Nanobody design against a Capnocytophaga cupin

An arginine, next to a proline in a lysine-bearing loop, is the landmark of this site on a cupin from Capnocytophaga. Beside the loop run strands carrying valines and leucines. The binder is a nanobody of 119 residues. All structures and binding changes here come from computation, and no measurement has confirmed them.

Target sequence: MMTASMLKDVTYKDDKPNVEVILETEFTKEVRIAFKEGQIMKRHKAPRAIVVQVLEGKINFEVGETIYQLNKGDFITLKATIVHELKALENSVVRLSLSKYETQEIEKSKK

Starting nanobody: EVQLVESGGGLVQPGGSLRLSCAASGFSVDLYDMSWVRQAPGKGLEWVSYINWLTGETNYADSVKGRFTISRDNSKNTLYLQMNSLRAEDTASYYCARINSNTGRAEVWGQGTLVTVSS

Computed backbone of the complex, before any changes:
């Protein structure tokens, strides 16, 4: 067991968002994504469902053709494997909370 | 019950190619950072390659950059190392490793697979 902070000792990278797992448990991975203004976390998909929260700054969150502008305190959630992209409109700190649980049998059986 | 099993090693001539596989069980390879590490006979461990679990970003040691490619196939729960333009100095036992997210250190290792580059 450990404690951690999304907003303490934040570091940024010059060429890409700084992606760090800040805390991991048996059921969640808690990821901090630190963006300088204009940085993009390019189109990708998470292996499990996620909740994304803007802790500081402002993010354009793109899913398909839709852009959701997320301000400080805003949340968005996605099911596993949904392709998305984030663009920072200003220096931003984002929490990505990933559920480690999955219902693969239901997904594979698709009826 | 977490386990990593490497395969695909063998004898290959200089300039040849080889693909190593690392089959994972007990966990999903797309939830953890994964690495390849090698140990030449009589030498210490040398980090070879790394893939980020979330972004898929890859990094390589300078000694292998441009010749080796790390990848994964999530449907087979398997990590790969494609090795091209092999040289005598690439002779080593190759290990895959799962990286602990909290410490950044390798926490689960395979038994290794031997690659010998010799004419």
């Amino acid at each position: 067991m450990m404690t951690a902070s999304m907003l303490k000792d934040v570091t940024y990278k010059d060429d890409k968002p700084n992606v760090e797992v800040i805390l991991e448990t048996e059921f969640t991975k808690e990821v901090r994504i630190a963006f300088k203004e204009g940085q993009i976390m390019k189109r990708h998909k998470a292996p499990r469902a996620i909740v994304v929260q803007v802790l500081e700054g402002k993010i354009n969150f793109e899913v398909g053709e839709t852009i959701y502008q997320l301000n400080k305190g805003d949340f968005i959630t996605l099911k596993a494997t949904i392709v998305h992209e984030l663009k920072a409109l200003e220096n931003s700190v984002v929490r990505l909370s990933l559920s480690k649980y999955e219902t693969q049998e239901i997904e594979k059986s698709k009826k | 019950e977490v386990q990593l099993v490497e395969s695909g090693g063998g004898l290959v001539q200089p300039g040849g190619s080889l693909r190593l596989s690392c089959a994972a069980s007990g966990f999903s390879v797309d939830l953890y950072d994964m690495s390849w590490v090698r140990q030449a006979p009589g030498k210490g461990l040398e980090w070879v390659s790394y893939i980020n679990w979330l972004t898929g970003e890859t990094n390589y040691a300078d000694s292998v950059k441009g010749r080796f490619t790390i990848s994964r196939d999530n449907s087979k729960n398997t990590l790969y190392l494609q090795m091209n333009s092999l040289r005598a100095e690439d002779t080593a036992s190759y290990y895959c490793a799962r990286i602990n997210s909290n410490t950044g250190r390798a926490e689960v290792w395979g038994q290794g697979t031997l690659v010998t580059v010799s004419s």

Numbering is sequential along each chain, not by an antibody scheme. Mutations are always in the nanobody, and each mutant is built on and compared with the baseline, the best design so far.

1. E57K reverses the charge of CDR2 Glu57, which forms a salt bridge with target Lys16. Relative to the baseline, the predicted interaction is weaker. The mutant has no reliable docking position, plausibly because an attraction to the lysine has become a repulsion.

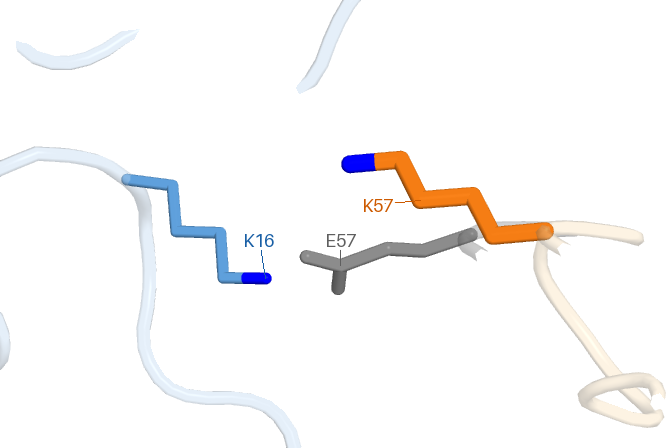
E57K beside target Lys16, with the old side chain gray, the new one orange and target residues blue. Only one of the repeated predictions is pictured each time, with dashes for its possible hydrogen bonds; only those that persist from model to model count as bonds in the text.

2. L31D replaces CDR1 Leu31, which lies against target Pro47 and Arg48 and hydrogen-bonds through its backbone to target Lys29. The mutation is predicted to reduce affinity sharply, and the complex cannot be modelled with confidence. Despite the positive charges nearby, this spot seems to need nonpolar bulk, and a carboxylate is costly to strip of water.

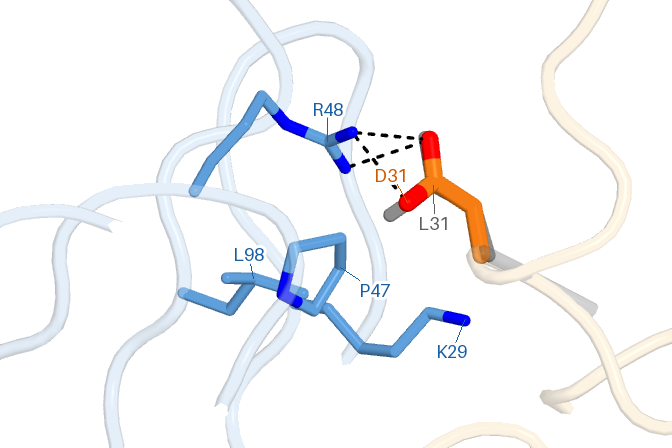
L31D with target Lys29, Pro47, Arg48 and Leu98.

3. W53E/N102R changes CDR2 Trp53, which covers target Val21, Lys29, Val31, Pro47 and Leu98, and CDR3 Asn102, which touches target Glu24 and hydrogen-bonds to its backbone. The modelled interface binds worse, and its geometry is uncertain. Glutamate is a poor chemical match for that largely hydrophobic patch, though either mutation could be responsible.

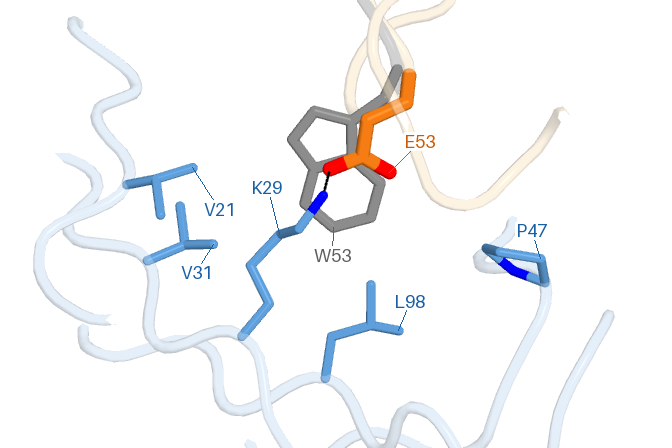
W53E with target Val21, Lys29, Val31, Pro47 and Leu98.

4. D30R/N102S alters CDR1 Asp30, which rests on target Pro47, and shortens Asn102, the partner of target Glu24. The predicted interaction is much weaker, with no dependable binding orientation. The new arginine may be repelled by target Arg48, and serine may fall short of the backbone that asparagine reaches.

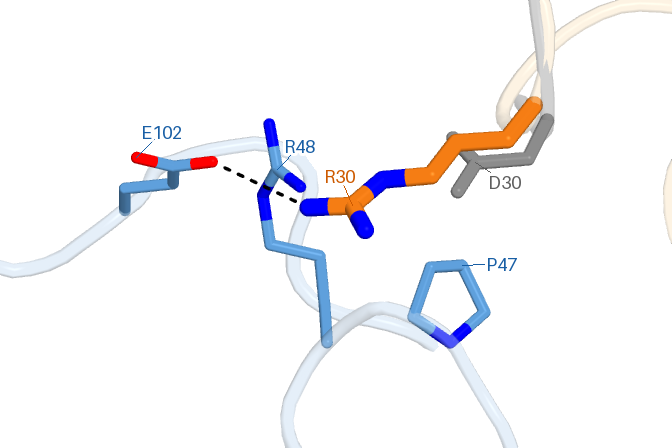
D30R with target Pro47, Arg48 and Glu102.

5. Y32N removes the ring of CDR1 Tyr32, which only grazes target Glu24 and Lys100. This is predicted to enhance affinity, and the mutant becomes the baseline. Asn32 makes no lasting contact, but other binder residues shift: Asp30 gains a salt bridge to target Arg48, Leu31 reaches target Lys100, and Leu54 meets target Leu96. Binder Glu57 loses its salt bridge, and Ser101 its hold on target Val21 and Glu24. Removing the ring probably lets the loops settle differently.

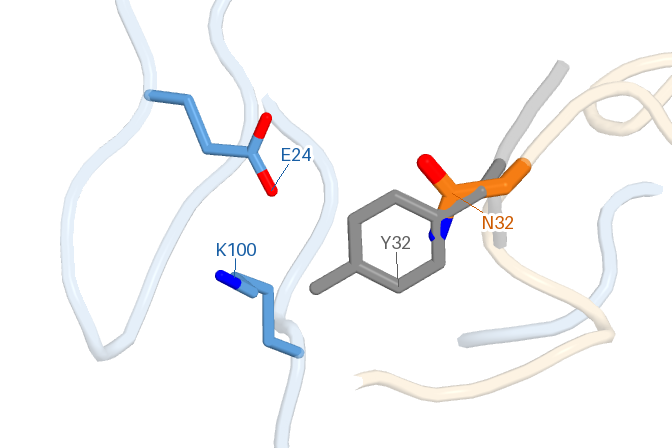
Y32N with target Glu24 and Lys100.

6. W53F/E57Y shrinks Trp53 on the hydrophobic patch and replaces Glu57, now without a steady partner. The interface is predicted to bind better, and both mutations are carried forward. Phe53 keeps target Val21, Lys29 and Leu98, while binder Leu31 also reaches that leucine. Tyr57 lies against target Lys42 and His44 and hydrogen-bonds to the backbone of target Lys42 and Arg43. This new grip on the loop is a plausible source of the gain, but neither mutation is tested alone.

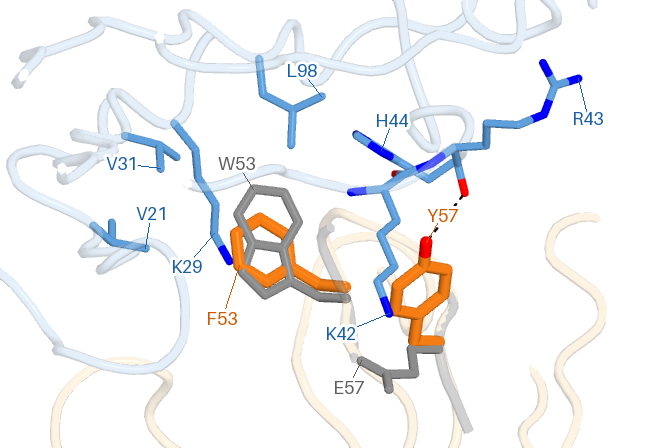
W53F/E57Y with target Val21, Lys29, Val31, Lys42, Arg43, His44 and Leu98.

7. T55H enlarges CDR2 Thr55, which in this baseline sits against target His44. The computed interaction is weaker. His55 touches target Met41 as well as His44, but binder Leu54 loses Met41, and Tyr57 loses His44 and its bond to the target Arg43 backbone. The ring appears to gain its contact at its neighbors' expense.

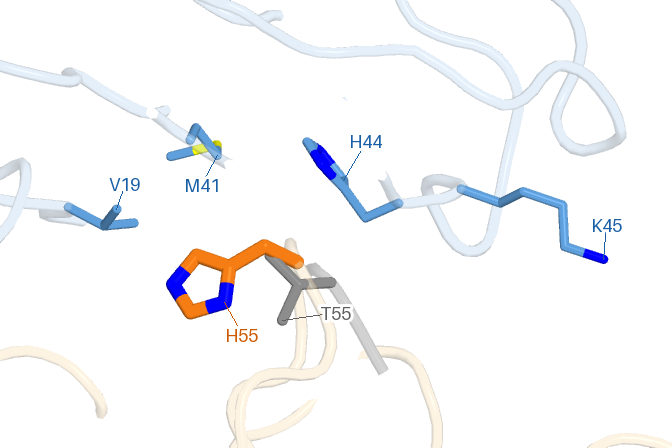
T55H with target Val19, Met41, His44 and Lys45.

8. D30S/N102R replaces Asp30, which contacts target Pro47 and pairs with Arg48, and Asn102, which now touches target Glu20 and bonds to the Val21 backbone. A large drop in affinity is predicted. Ser30 offers the target arginine only a hydrogen bond, and Arg102 finds no stable partner. Binder Leu31 also leaves target Pro47, and Tyr57 loses its bonds to the target backbone. Weakening polar anchors in both CDR1 and CDR3 may loosen the whole interface.

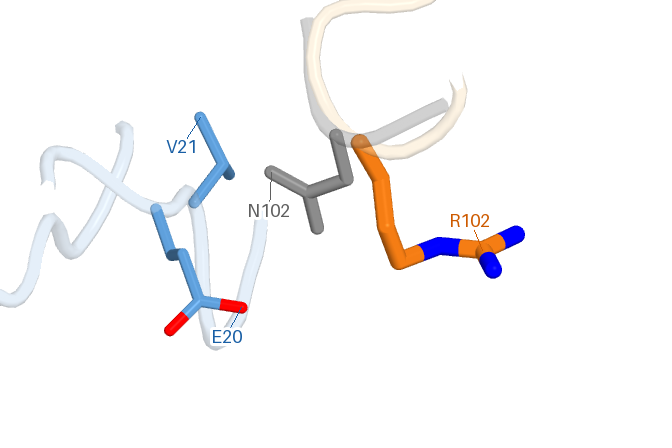
N102R with target Glu20 and Val21.

9. D30T/T55S removes the charge that Asp30 presents to target Arg48 and trims a methyl group from Thr55, against target His44. The modelled interface binds much worse. Thr30 and binder Ser28 both hydrogen-bond to Arg48, while Ser55 hardly reaches His44. Binder Leu31 loses target Pro47, and Tyr57 loses target His44. Neutral hydroxyls seem a poor substitute for the salt bridge, although T55S may share the blame.

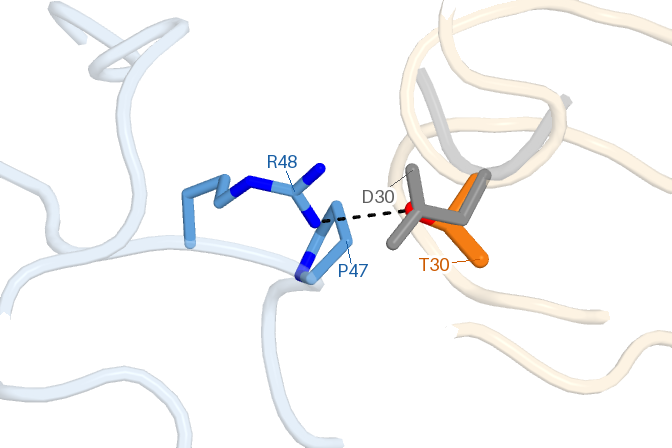
D30T with target Pro47 and Arg48.

10. S28T/S101D changes two marginal contacts: CDR1 Ser28 brushes target Arg48, and CDR3 Ser101 brushes target Val21. The interaction is predicted to weaken. Thr28 remains marginal. Asp101 contacts Val21 and forms a salt bridge with target Lys29, but also sits close to target Glu24. That repulsion may outweigh the bridge, as may the loss of binder Asp30's contact with target Pro47 and Asn102's with target Glu20.

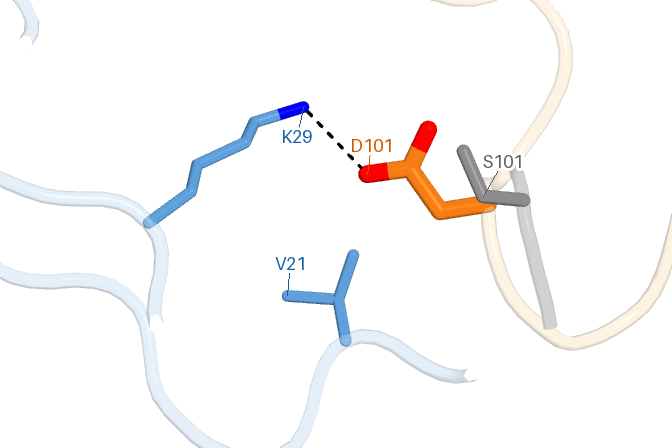
S101D with target Val21 and Lys29.

11. T55S/Y57L alters both CDR2 residues touching target His44, including the tyrosine that bonds to the target backbone at Lys42 and Arg43. The pair is predicted to reduce affinity. Ser55 still touches His44, but Leu57 makes no persistent contact. Leucine lacks tyrosine's reach and hydroxyl, which likely explains part of the loss.

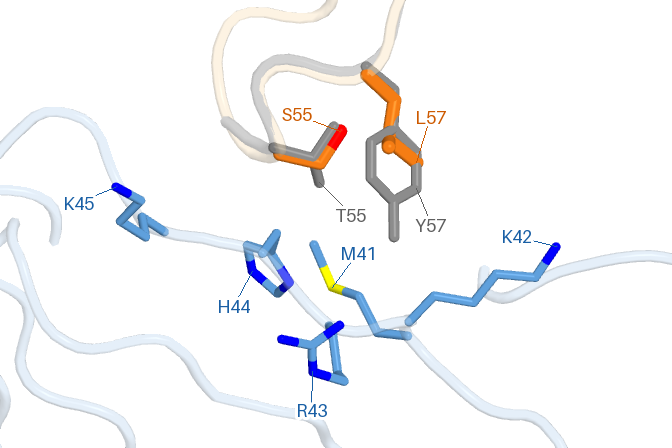
T55S/Y57L with target Met41, Lys42, Arg43, His44 and Lys45.

12. T55D puts a negative charge in place of Thr55, next to target His44 in a basic loop. The predicted interface binds worse. Asp55 keeps the histidine contact but gains no salt bridge, and binder Tyr57 loses its hold on target Lys42 and Arg43. As with histidine, the cost seems to fall on the neighboring tyrosine.

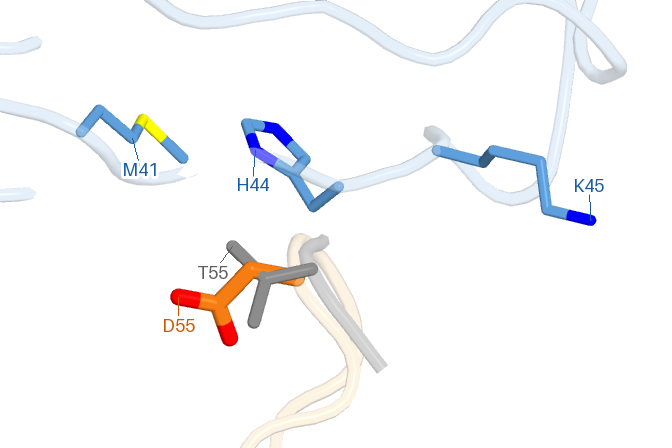
T55D with target Met41, His44 and Lys45.

13. S101H gives a ring to Ser101, which has only a glancing contact with target Val21. The computed interaction is stronger, and this mutant becomes the baseline. His101 lies against target Val19 and hydrogen-bonds to its backbone, while binder Phe53 picks up target Val31. Histidine probably suits this strand because it offers both a flat surface and a hydrogen-bonding group, without aspartate's negative charge.

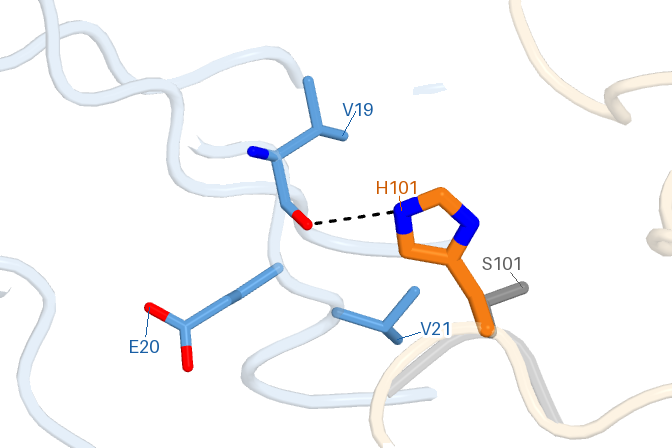
S101H with target Val19, Glu20 and Val21.

14. S28D adds a charge at Ser28, on the fringe of target Arg48. The change is predicted to be roughly neutral for affinity and is not kept. Asp28 does form a salt bridge with the arginine. Binder Asp30 already pairs with it, so another bridge may barely repay its cost in lost hydration.

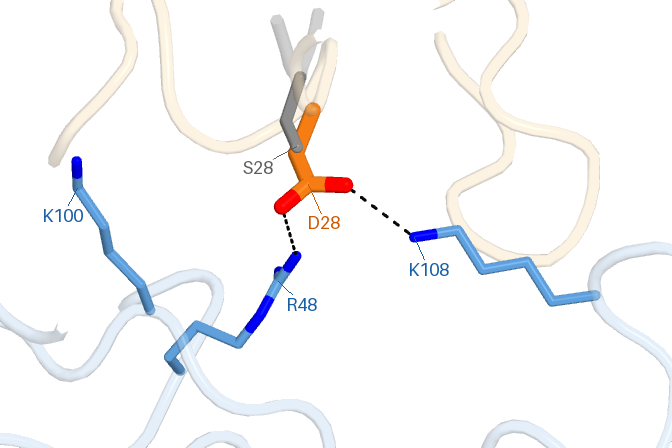
S28D with target Arg48, Lys100 and Lys108.

15. D30P/L31R replaces Asp30, the partner of target Arg48, and Leu31, which now lies among target Pro47, Arg48, Leu98 and Lys100. The interface is predicted to bind far worse, and no trustworthy arrangement emerges. Proline cannot form the salt bridge and restricts the backbone, while arginine brings positive charge to an already positive surface. Either could be damaging.

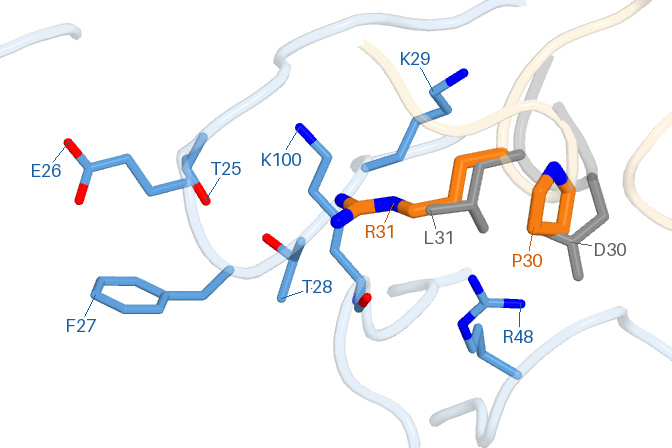
D30P/L31R, laid onto the earlier design's pose, with target residues including Glu26, Lys29, Arg48 and Lys100.

16. L31T/Y57R shortens Leu31 in that same niche and replaces Tyr57, which contacts target Lys42 and the Arg43 backbone. The predicted interaction is weaker. Thr31 keeps most of leucine's contacts but loses target Lys100, and Arg57 bonds to the backbone of target Lys42 and Arg43. Binder Ser28, Asn32 and Phe53 even gain contacts, so the contacts alone do not explain the result. Less nonpolar bulk at position 31, or positive charge beside the basic loop, may matter.

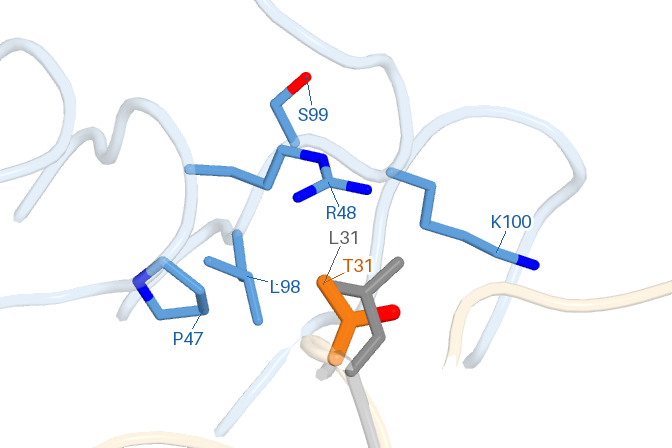
L31T with target Pro47, Arg48, Leu98, Ser99 and Lys100.

17. N102V exchanges the amide of Asn102, hydrogen-bonded to the target Val21 backbone, for a nonpolar branch. The mutation is predicted to reduce affinity greatly. Val102 has no steady partner. Although binder His101 gains target Val21, Phe53 loses target Val31 and Tyr57 its bond to target Arg43. The asparagine's hydrogen bond likely helps position the wider interface.

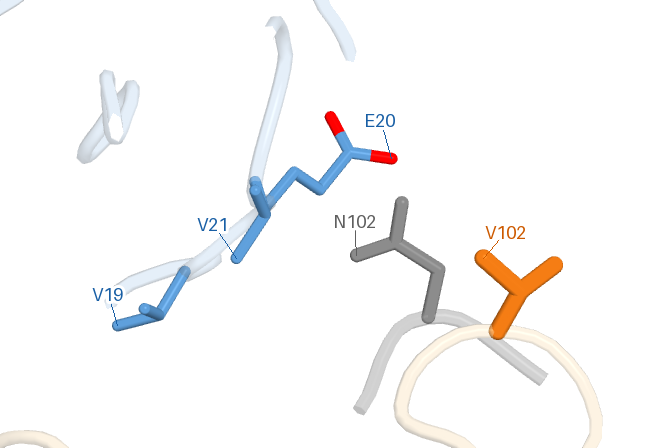
N102V with target Val19, Glu20 and Val21.

18. T58K replaces CDR2 Thr58, which has no regular contact with the target. The modelled interface binds about the same, and the baseline stays. Lys58 makes no steady contact either, so its charge is probably too distant to matter.

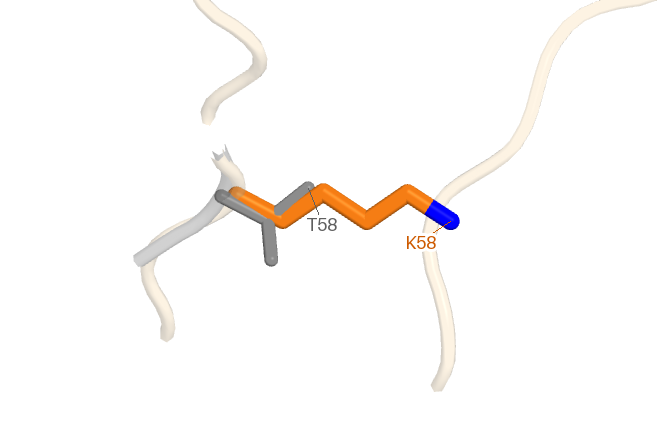
T58K, with no target residue close enough to be drawn.

The best design is mutant 13, carrying Y32N/W53F/E57Y/S101H. It is predicted to bind far better than the starting nanobody, and its interface is modelled with confidence.

Final nanobody: EVQLVESGGGLVQPGGSLRLSCAASGFSVDLNDMSWVRQAPGKGLEWVSYINFLTGYTNYADSVKGRFTISRDNSKNTLYLQMNSLRAEDTASYYCARINHNTGRAEVWGQGTLVTVSS

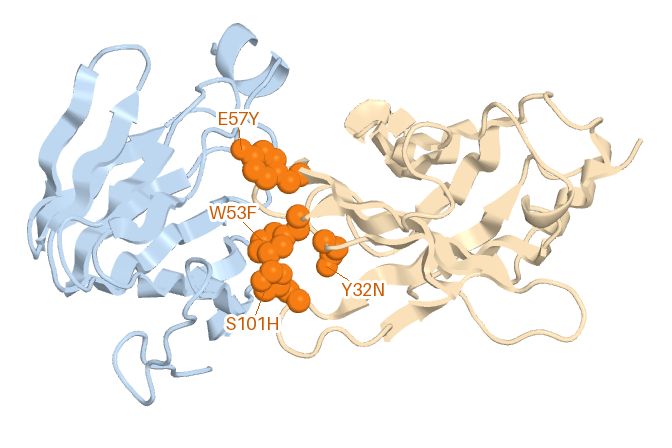
The whole final complex, with the target pale blue, the nanobody pale orange and side chains that differ from the start as orange spheres.

The predictions favor a hydrophobic center surrounded by polar anchors. At the center, binder Phe53 covers target Val21, Val31 and Leu98, Leu54 meets target Met41 and Leu96, and Leu31 fits between target Pro47 and Leu98. In CDR1, they favor an aspartate at binder position 30 to pair with target Arg48, though it is only ever replaced alongside another mutation, and a small asparagine over tyrosine at 32.

The other favored anchors bond to the target's backbone: binder Tyr57 to Arg43, His101 to Val19 and Asn102 to Val21. Threonine is preferred at binder position 55, apparently because it touches target His44 without disturbing the tyrosine.

The predictions argue against charged residues at binder positions 31 and 53, positive charge facing the target's lysines and arginines, an acid near target Glu24, and any tested replacement of binder Asn102. Added charges at binder positions 28 and 58 bring no expected gain, even when a new salt bridge forms.